# A nanobody against a bacterial transcriptional regulator

How does a binder hold a surface where greasy and charged groups sit side by side? That was the problem posed by this site on a transcriptional regulator from Pseudomonadota. Its prolines, methionine and tryptophan offered nonpolar contact, but acidic side chains and exposed backbone lay close by, and polar groups are costly to bury without a partner. Every structure and binding effect here was computed, and none was measured.

The target sequence: MEALERGQTPDAYFGIGFADLPQLLSTFTPRRWELLKCLSERGPMAVAELARALGRDYKNVHGDIAALSAWMAVARDADGRVSVPWDELDLRVPLQHQAA

The starting nanobody: QVQLQESGGGLVQAGGSLRLSCAVSGSSLSNFALGWYRQAPGKQREFVASIKRSGNAHYRDSVKGRFTISRDNAKNTVYLQMNSLKPEDTAVYYCNALDVSNRGGPTLEEYWGQGTQVTVSS

The two are predicted to dock like this:
Amino acid sequence: MEALERGQTPDAYFGIGFADLPQLLSTFTPRRWELLKCLSERGPMAVAELARALGRDYKNVHGDIAALSAWMAVARDADGRVSVPWDELDLRVPLQHQAA
Amino acid sequence: QVQLQESGGGLVQAGGSLRLSCAVSGSSLSNFALGWYRQAPGKQREFVASIKRSGNAHYRDSVKGRFTISRDNAKNTVYLQMNSLKPEDTAVYYCNALDVSNRGGPTLEEYWGQGTQVTVSS
């Protein structure tokens, strides 16, 4: 589930809603969590710098950034730096048939 | 319309101090993550400091312990206190705001000021 499908309230839009747990886990994988923590702790940096800090291949880090940016977990500035601008992420998974 | 206006730049001797201010108009400061960047002649603009809505701050390594970013939501202003200034701190300093209120549609909106010159003489 994308942020646009969650409905729009100011507080709810800050959170990220998923259709089910498999979608959450496939979006926020363990490696992507490592990326988010590193970026949040170190501040704005170029994708190449982040890849070096993580000891990971640039192409894979770039792909992870693209996926996380689509959910607004990561921001990109005009100079191409990436950052985590949020103090926390509120991730939601309904246990009812809300998506169906 | 959101606008950012920097002030407080100038000429200072090495070892001195300056405080930069960035006044935000057109929206509440509480909607933004804020930052300071700088650009020396012939160089790319570089990150200096950022502060999240919570007040959590991060700094470029070369300025840690010398510079402090702060925000005053009541005055709608973000500050950069610069101490122990060095000639290599000479640059145009830009204020940056990133809308984290989720009011800008599907993408985070970014705003920049016009910059204020800081010159540190040895």
């Amino acid at each position: 589930m994308e942020a646009l499908e969650r409905g729009q309230t100011p507080d709810a839009y800050f959170g990220i809603g998923f259709a089910d747990l498999p979608q959450l886990l496939s979006t926020f994988t363990p490696r992507r969590w490592e990326l988010l923590k590193c970026l949040s702790e170190r501040g704005p940096m170029a994708v190449a710098e982040l890849a070096r800090a993580l000891g990971r291949d640039y192409k894979n880090v770039h792909g992870d950034i693209a996926a996380l940016s689509a959910w607004m977990a990561v921001a990109r500035d005009a100079d191409g730096r990436v950052s985590v601008p949020w103090d926390e992420l509120d991730l939601r998974v309904p246990l009812q048939h809300q998506a169906a | 319309q959101v606008q950012l206006q920097e002030s407080g730049g100038g000429l200072v001797q090495a070892g001195g101090s300056l405080r930069l201010s960035c006044a935000v108009s057109g929206s509440s400061l509480s909607n933004f993550a804020l930052g300071w960047y700088r650009q020396a002649p012939g160089k790319q603009r570089e990150f200096v400091a950022s502060i999240k809505r919570s007040g959590n701050a991060h700094y470029r390594d070369s300025v840690k312990g010398r510079f402090t970013i702060s925000r005053d939501n009541a005055k709608n202003t973000v500050y950069l206190q610069m101490n122990s200034l060095k000639p290599e701190d000479t640059a145009v300093y830009y204020c940056n705001a990133l809308d984290v209120s989720n009011r800008g549609g599907p993408t985070l909106e970014e705003y920049w000021g016009q910059g204020t010159q800081v010159t540190v003489s040895s």

Numbering runs sequentially along each chain, without an antibody scheme. At the start, the binder's framework met the target's P44, D79 and R81, its CDR2 loop reached from S40 to D87, and its CDR3 loop lay against Y13, M72, P85 and W86. Each mutant carried swaps in the binder and was compared with the incumbent, the best design up to that point.

## CDR2 and the contact with P85

We began with R53->I + L98->P + G105->R. What this mutant did to predicted binding, relative to the starting design, was reduce it sharply. No reliable pose emerged, so we can reason only from the old contacts. The binder's R53 had grazed the target's D87, L98 had rested on P85, and G105 had no lasting partner. Proline removes a backbone NH and restricts the chain, so it may have distorted the base of CDR3.

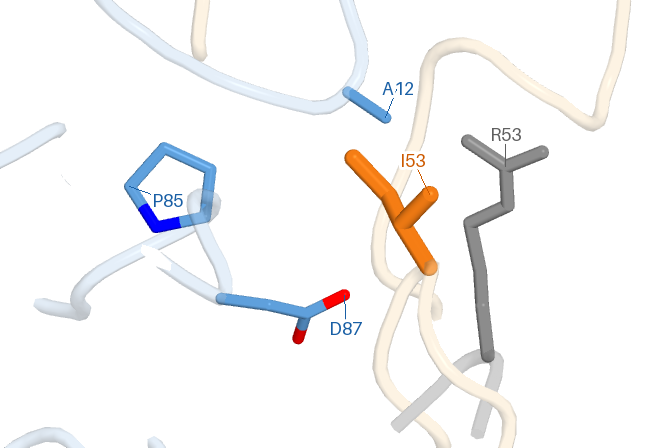
R53->I near the target's A12, P85 and D87, with the old side chain gray, the new one orange and target residues blue. These views use one predicted model apiece and draw its polar contacts as dashes; the text follows the consensus of the predictions, so the two can differ.

With S50->K + S54->G + L98->P, predicted binding deteriorated badly, again without a trustworthy pose. The binder's S54 had hydrogen-bonded to the target's D87 through both backbone and side chain, and glycine has no hydroxyl to offer. Lysine also put a long, charged group beside the target's P44. The recurrence of P98 made it a suspect, though it was never tested alone.

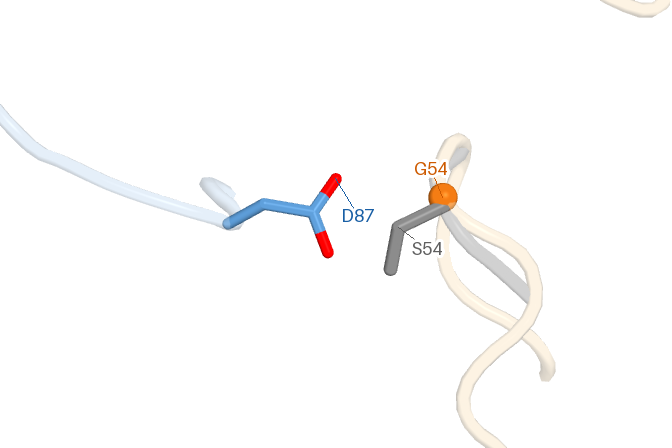
S54->G beside the target's D87, with the mutant laid onto the earlier design's pose.

## CDR3 along Y13, M72 and W86

The mutant N102->S + P106->L + L108->Q came out as strongly affinity-lowering in the prediction, and could not be placed with confidence. The binder's N102 had hydrogen-bonded to the backbone of the target's Y13, P106 had brushed L4 and M72, and L108 had packed against M72 and W86. Glutamine at 108 offered a polar amide to those greasy partners, plausibly a poor trade.

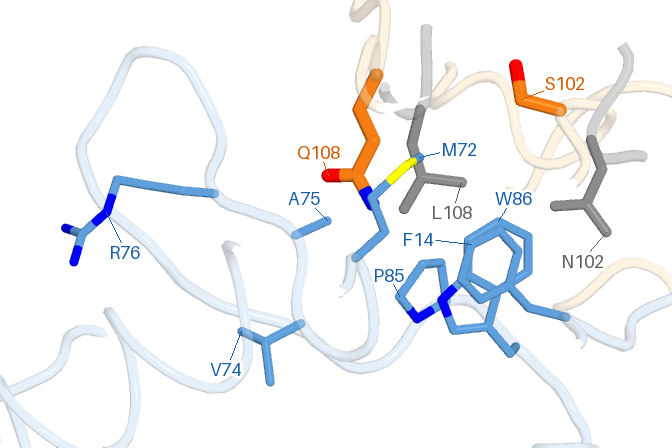
L108->Q + N102->S, with target residues including F14, M72, P85 and W86.

V100->T + N102->L + G105->R yielded a binder predicted to grip the target more firmly, and it became the incumbent. L102 gave up asparagine's hydrogen bond but lay against the target's Y13, F14 and W86, aromatic company that suits a leucine. T100 kept valine's contact with W86 and let go of P85, which the binder's L108 now reached. R105 only skimmed the target's E5. The broader nonpolar packing is an attractive explanation, but the swaps arrived together and must share the credit.

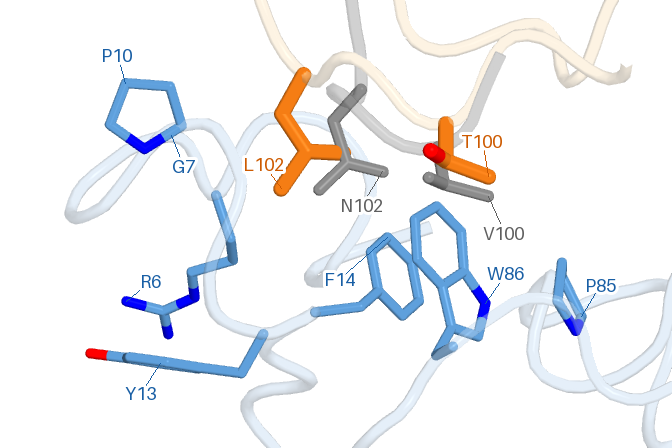
N102->L + V100->T, with target residues including Y13, F14, P85 and W86.

## CDR2 between S40 and D87

What R53->Y + S54->T + H58->F did to predicted binding, against this new incumbent, was cut it severely, leaving no dependable pose. The binder's H58 had hydrogen-bonded to the backbone of the target's S40 while lying along E41, R42 and G43. Phenylalanine keeps a flat ring but cannot make that bond. Threonine kept a hydroxyl at 54, although its extra methyl may have crowded the target's D87.

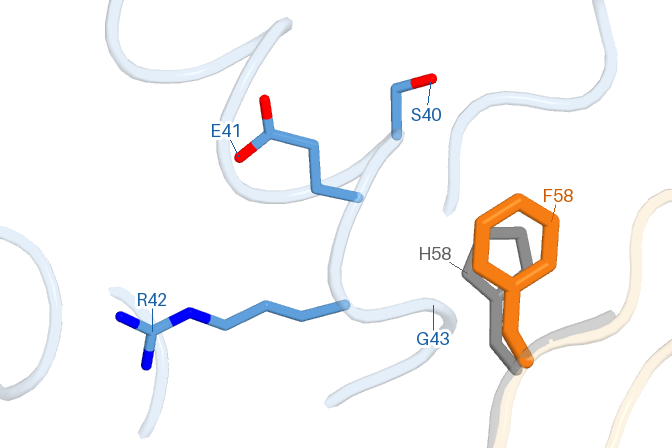
H58->F beside the target's S40, E41, R42 and G43.

## The nonpolar side chains of CDR3

After S101->G + L102->M + L108->P, modelled binding fell steeply and the pose became uncertain. The binder's S101 had no steady partner, and methionine kept position 102 nonpolar. L108, however, had spanned the target's M72, A75, P85 and W86. Proline has little of that reach, and together with a flexible glycine it may have reshaped the loop.

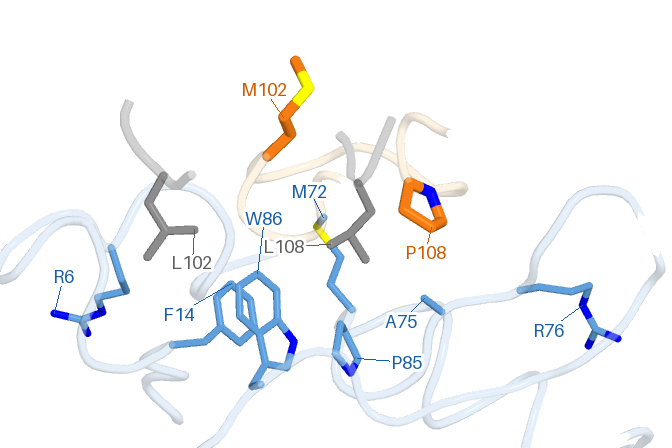
L102->M + L108->P laid onto the earlier design's pose, with target residues including F14, M72, P85 and W86.

The prediction classed T100->K + L102->R + R105->V as heavily affinity-lowering, with no credible pose. The binder's T100 and L102 had both touched the target's W86, and both became long cations. Such groups can stack on aromatic rings, but here the cost of shedding water may have outweighed that. Valine also removed the positive charge near the target's E5.

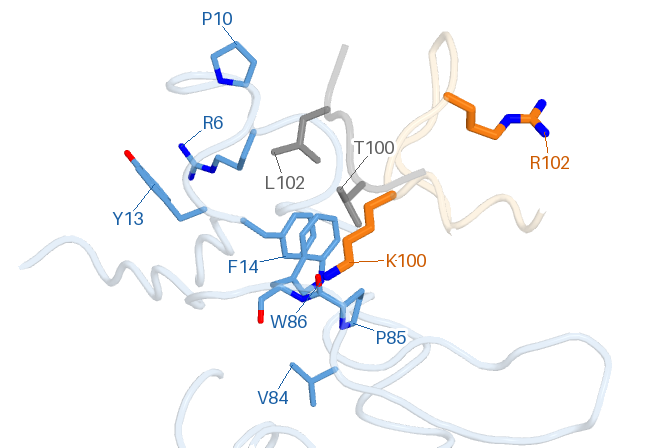
L102->R + T100->K laid onto the earlier design's pose, with target residues including Y13, F14 and W86.

S50->T + L102->R + E110->D gave a binder expected to hold the target far less firmly, and its placement was unresolved. Arginine again displaced the leucine from the target's Y13, F14 and W86. The other swaps looked mild, yet threonine added bulk against the target's P44, and aspartate shortened the binder's E110, which had hydrogen-bonded to the backbone of A78 despite the like charge of nearby D77.

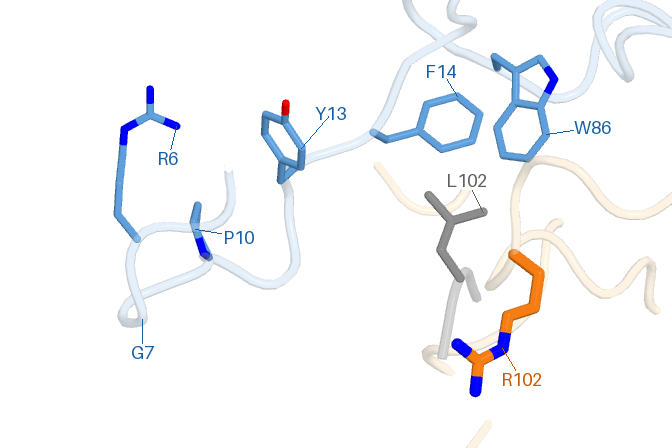
L102->R, with target residues including P10, Y13, F14 and W86.

## CDR1 and the far side of CDR3

The effect of A33->F + P106->R + T107->P on predicted binding was to improve it, and this mutant took over as incumbent. The binder's A33 had scarcely reached the target's P85, whereas F33 packed against P44, S83 and P85. Aromatic rings sit well against prolines, so filling this space probably helped, although no mutant isolated it. R106 only grazed the target's M72, where proline had packed, and P107 made no lasting contact.

The rest of the interface shifted too. The binder's K52 lost its hydrogen bond to the target's V84 backbone, and L108 lost A75 and P85. L102 now lay against the target's E5 instead of the aromatic residues, R105 formed a salt bridge with E5, and R53 hydrogen-bonded to the backbone of P10 and D11.

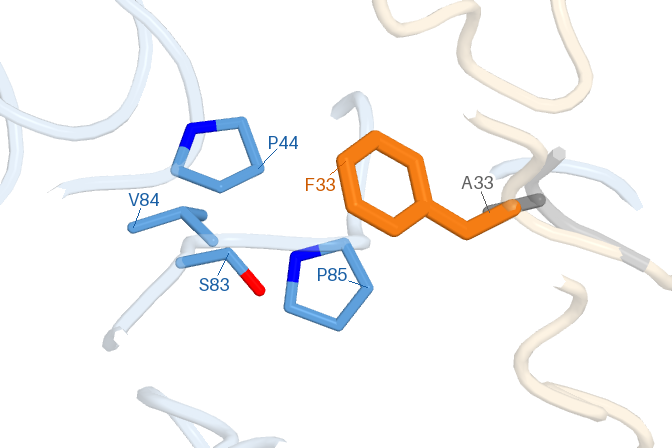
A33->F beside the target's P44, S83, V84 and P85.

## Around W86 and E5

With K52->S + L102->F + R105->K, computed binding worsened greatly, and no convincing pose remained. The binder's K52 had hydrogen-bonded to the target's S40 and the backbone of W86, while packing on W86 and D87. Serine is probably too short to bridge that gap. Lysine kept the charge facing the target's E5, though with different geometry, and phenylalanine added bulk next to it.

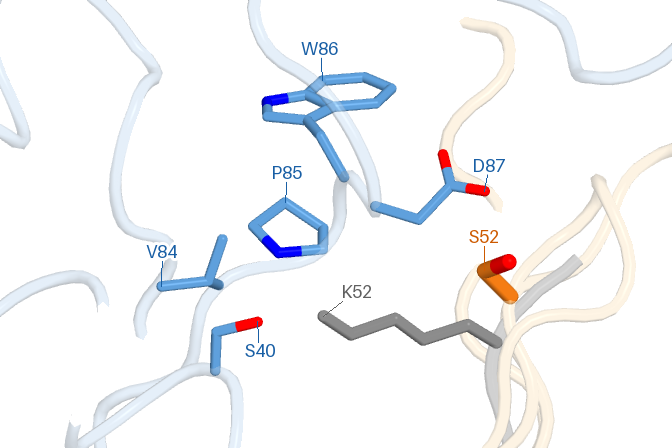
K52->S, with the target's S40, V84, P85, W86 and D87.

T100->N + L102->E + L108->Q was predicted to be severely affinity-lowering, and it lacked a settled pose. Glutamate put a negative charge where the binder's L102 had touched the target's E5, inviting repulsion. The other swaps brought amides to positions that had packed on the target's W86. Q108 had now appeared in two heavy losses, both times with other changes.

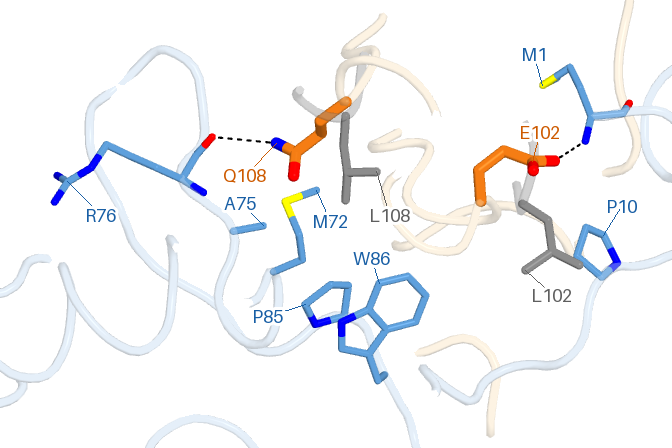
L102->E + L108->Q, with target residues including P10, M72, P85 and W86.

S50->R + T100->V + G104->F produced a binder with a much weaker predicted grip and no clear placement. Valine had already sat against the target's W86 in the starting design, so the other swaps seem likelier causes. Arginine may not have fitted where the binder's small S50 met the target's P44, and phenylalanine replaced a glycine near M72 whose flexibility the loop may have needed.

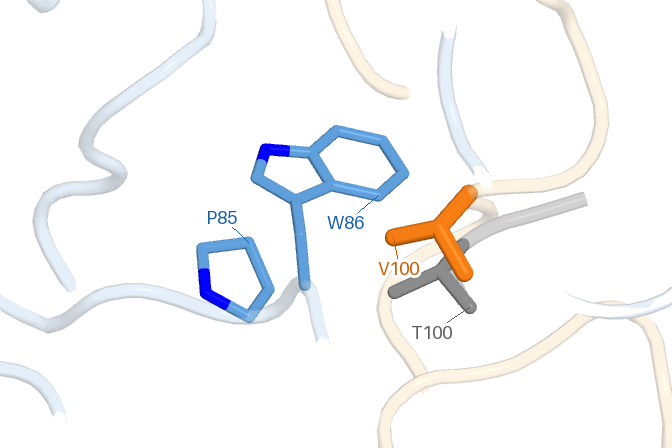
T100->V beside the target's P85 and W86.

What K52->R + R103->Y + R106->F did to predicted binding was reduce it, plainly but not drastically. This mutant did have a pose. The binder's R52 hydrogen-bonded to the backbone of the target's S40, V84 and W86, but no longer packed on W86. Y103 spread across the target's R6, G7, Q8, F14 and W86, where arginine had only brushed E5. F106 settled on the target's M72, while the binder's L108 lost it. Those losses may have mattered, but the contacts did not clearly explain the result, and added packing evidently guaranteed nothing.

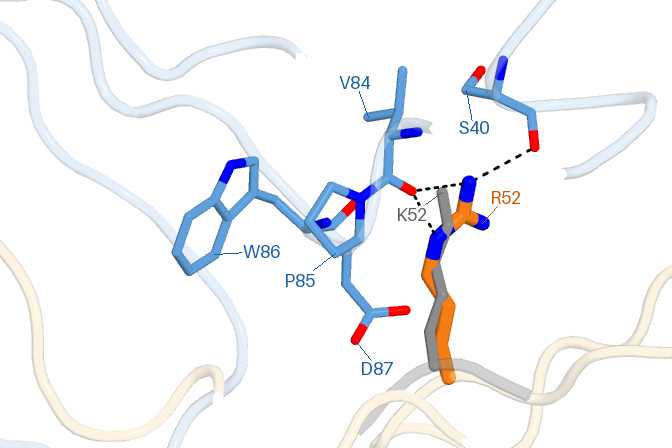
K52->R, with the target's S40, V84, P85, W86 and D87.

## Around P44, P85 and D87

Following F33->N + S54->R + E110->R, predicted binding dropped a long way, and the pose was indeterminate. On charge alone this might surprise us, since the arginines were introduced near the target's D87 and D77. But they replaced hydrogen-bonding residues, the binder's S54 and E110, with much longer ones, and asparagine removed the ring between the target's P44 and P85. Fit may have counted for more than charge.

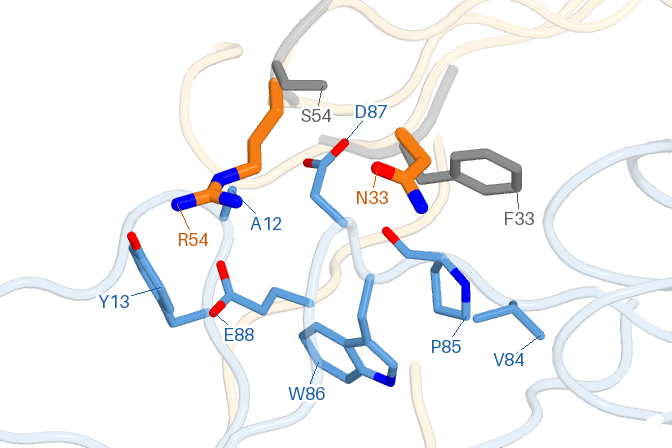
F33->N + S54->R laid onto the earlier design's pose, with target residues including P85, W86 and D87.

The mutant R53->Q + H58->K + L98->S was rated strongly affinity-lowering in the calculation, with no secure pose. Glutamine may not have reached the target's P10 and D11 backbone as the binder's R53 had. Lysine replaced the H58 ring with a cation beside the target's R42, and serine took away most of the nonpolar surface that L98 had offered to P85.

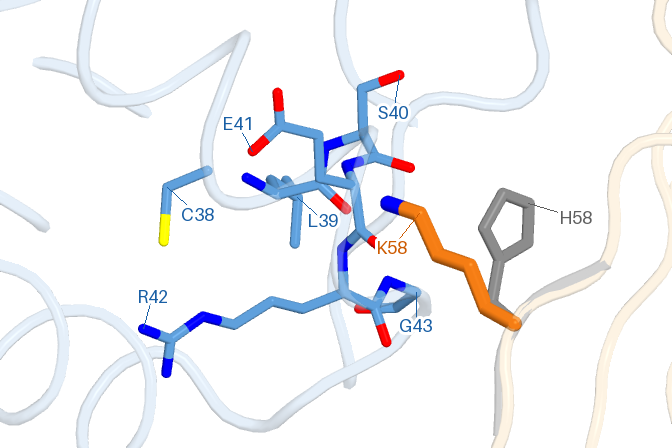
H58->K laid onto the earlier design's pose, with target residues including S40, E41, R42 and G43.

F33->H + K52->Y + Y59->L made a binder predicted to grip far less firmly, with no pose we could trust. Histidine offered the target's P44 and P85 a smaller, more polar ring. Tyrosine probably could not reproduce the flexible reach of the binder's K52 between the target's S40 and W86. The binder's Y59 had made only glancing contact with the target's R42.

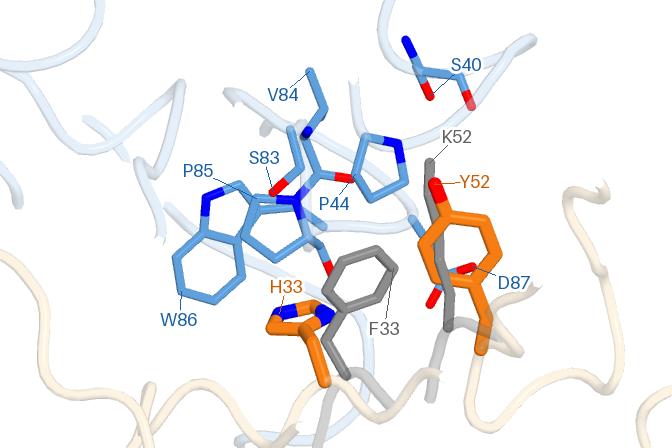
K52->Y + F33->H laid onto the earlier design's pose, with target residues including S40, P44, P85 and W86.

## What the target wanted

The best design carried A33->F + V100->T + N102->L + G105->R + P106->R + T107->P. Its predicted binding was far better than that of the start, and its modelled interface was moderately confident.

The final sequence: QVQLQESGGGLVQAGGSLRLSCAVSGSSLSNFFLGWYRQAPGKQREFVASIKRSGNAHYRDSVKGRFTISRDNAKNTVYLQMNSLKPEDTAVYYCNALDTSLRGRRPLEEYWGQGTQVTVSS

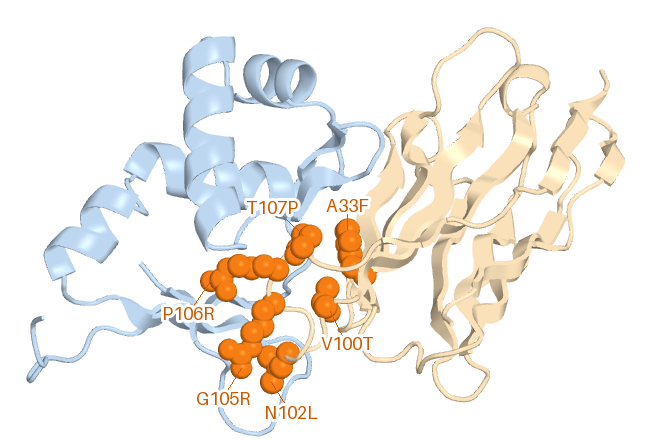
The whole final complex, with the target pale blue, the binder pale orange and the side chains that differ from the start as orange spheres.

The predictions favored nonpolar cover for the target's P44, M72, P85 and W86. The binder supplied it with aromatic rings at 33 and 47, leucines at 98 and 108, and a compact threonine at 100. Small S50 also met P44, and leucine was favored at 102, although its partners changed between poses.

Around that cover, the models favored polar groups of the right length. The binder's K52 bridged the target's S40 and W86, S54 met D87, H58 and R53 bonded to exposed backbone, and E110 reached the backbone of A78. The binder's R105 and R45 paired with the target's E5 and D79, and Y37 packed on R81.

The predictions disfavored mutants with proline at binder positions 98 or 108, charge at 100 or 102, polar replacements for F33 or the leucines, long cations at 50, or changes to K52, S54 and H58. Since every swap came in company, these are cautions about combinations, and the blame placed on any single residue is an inference.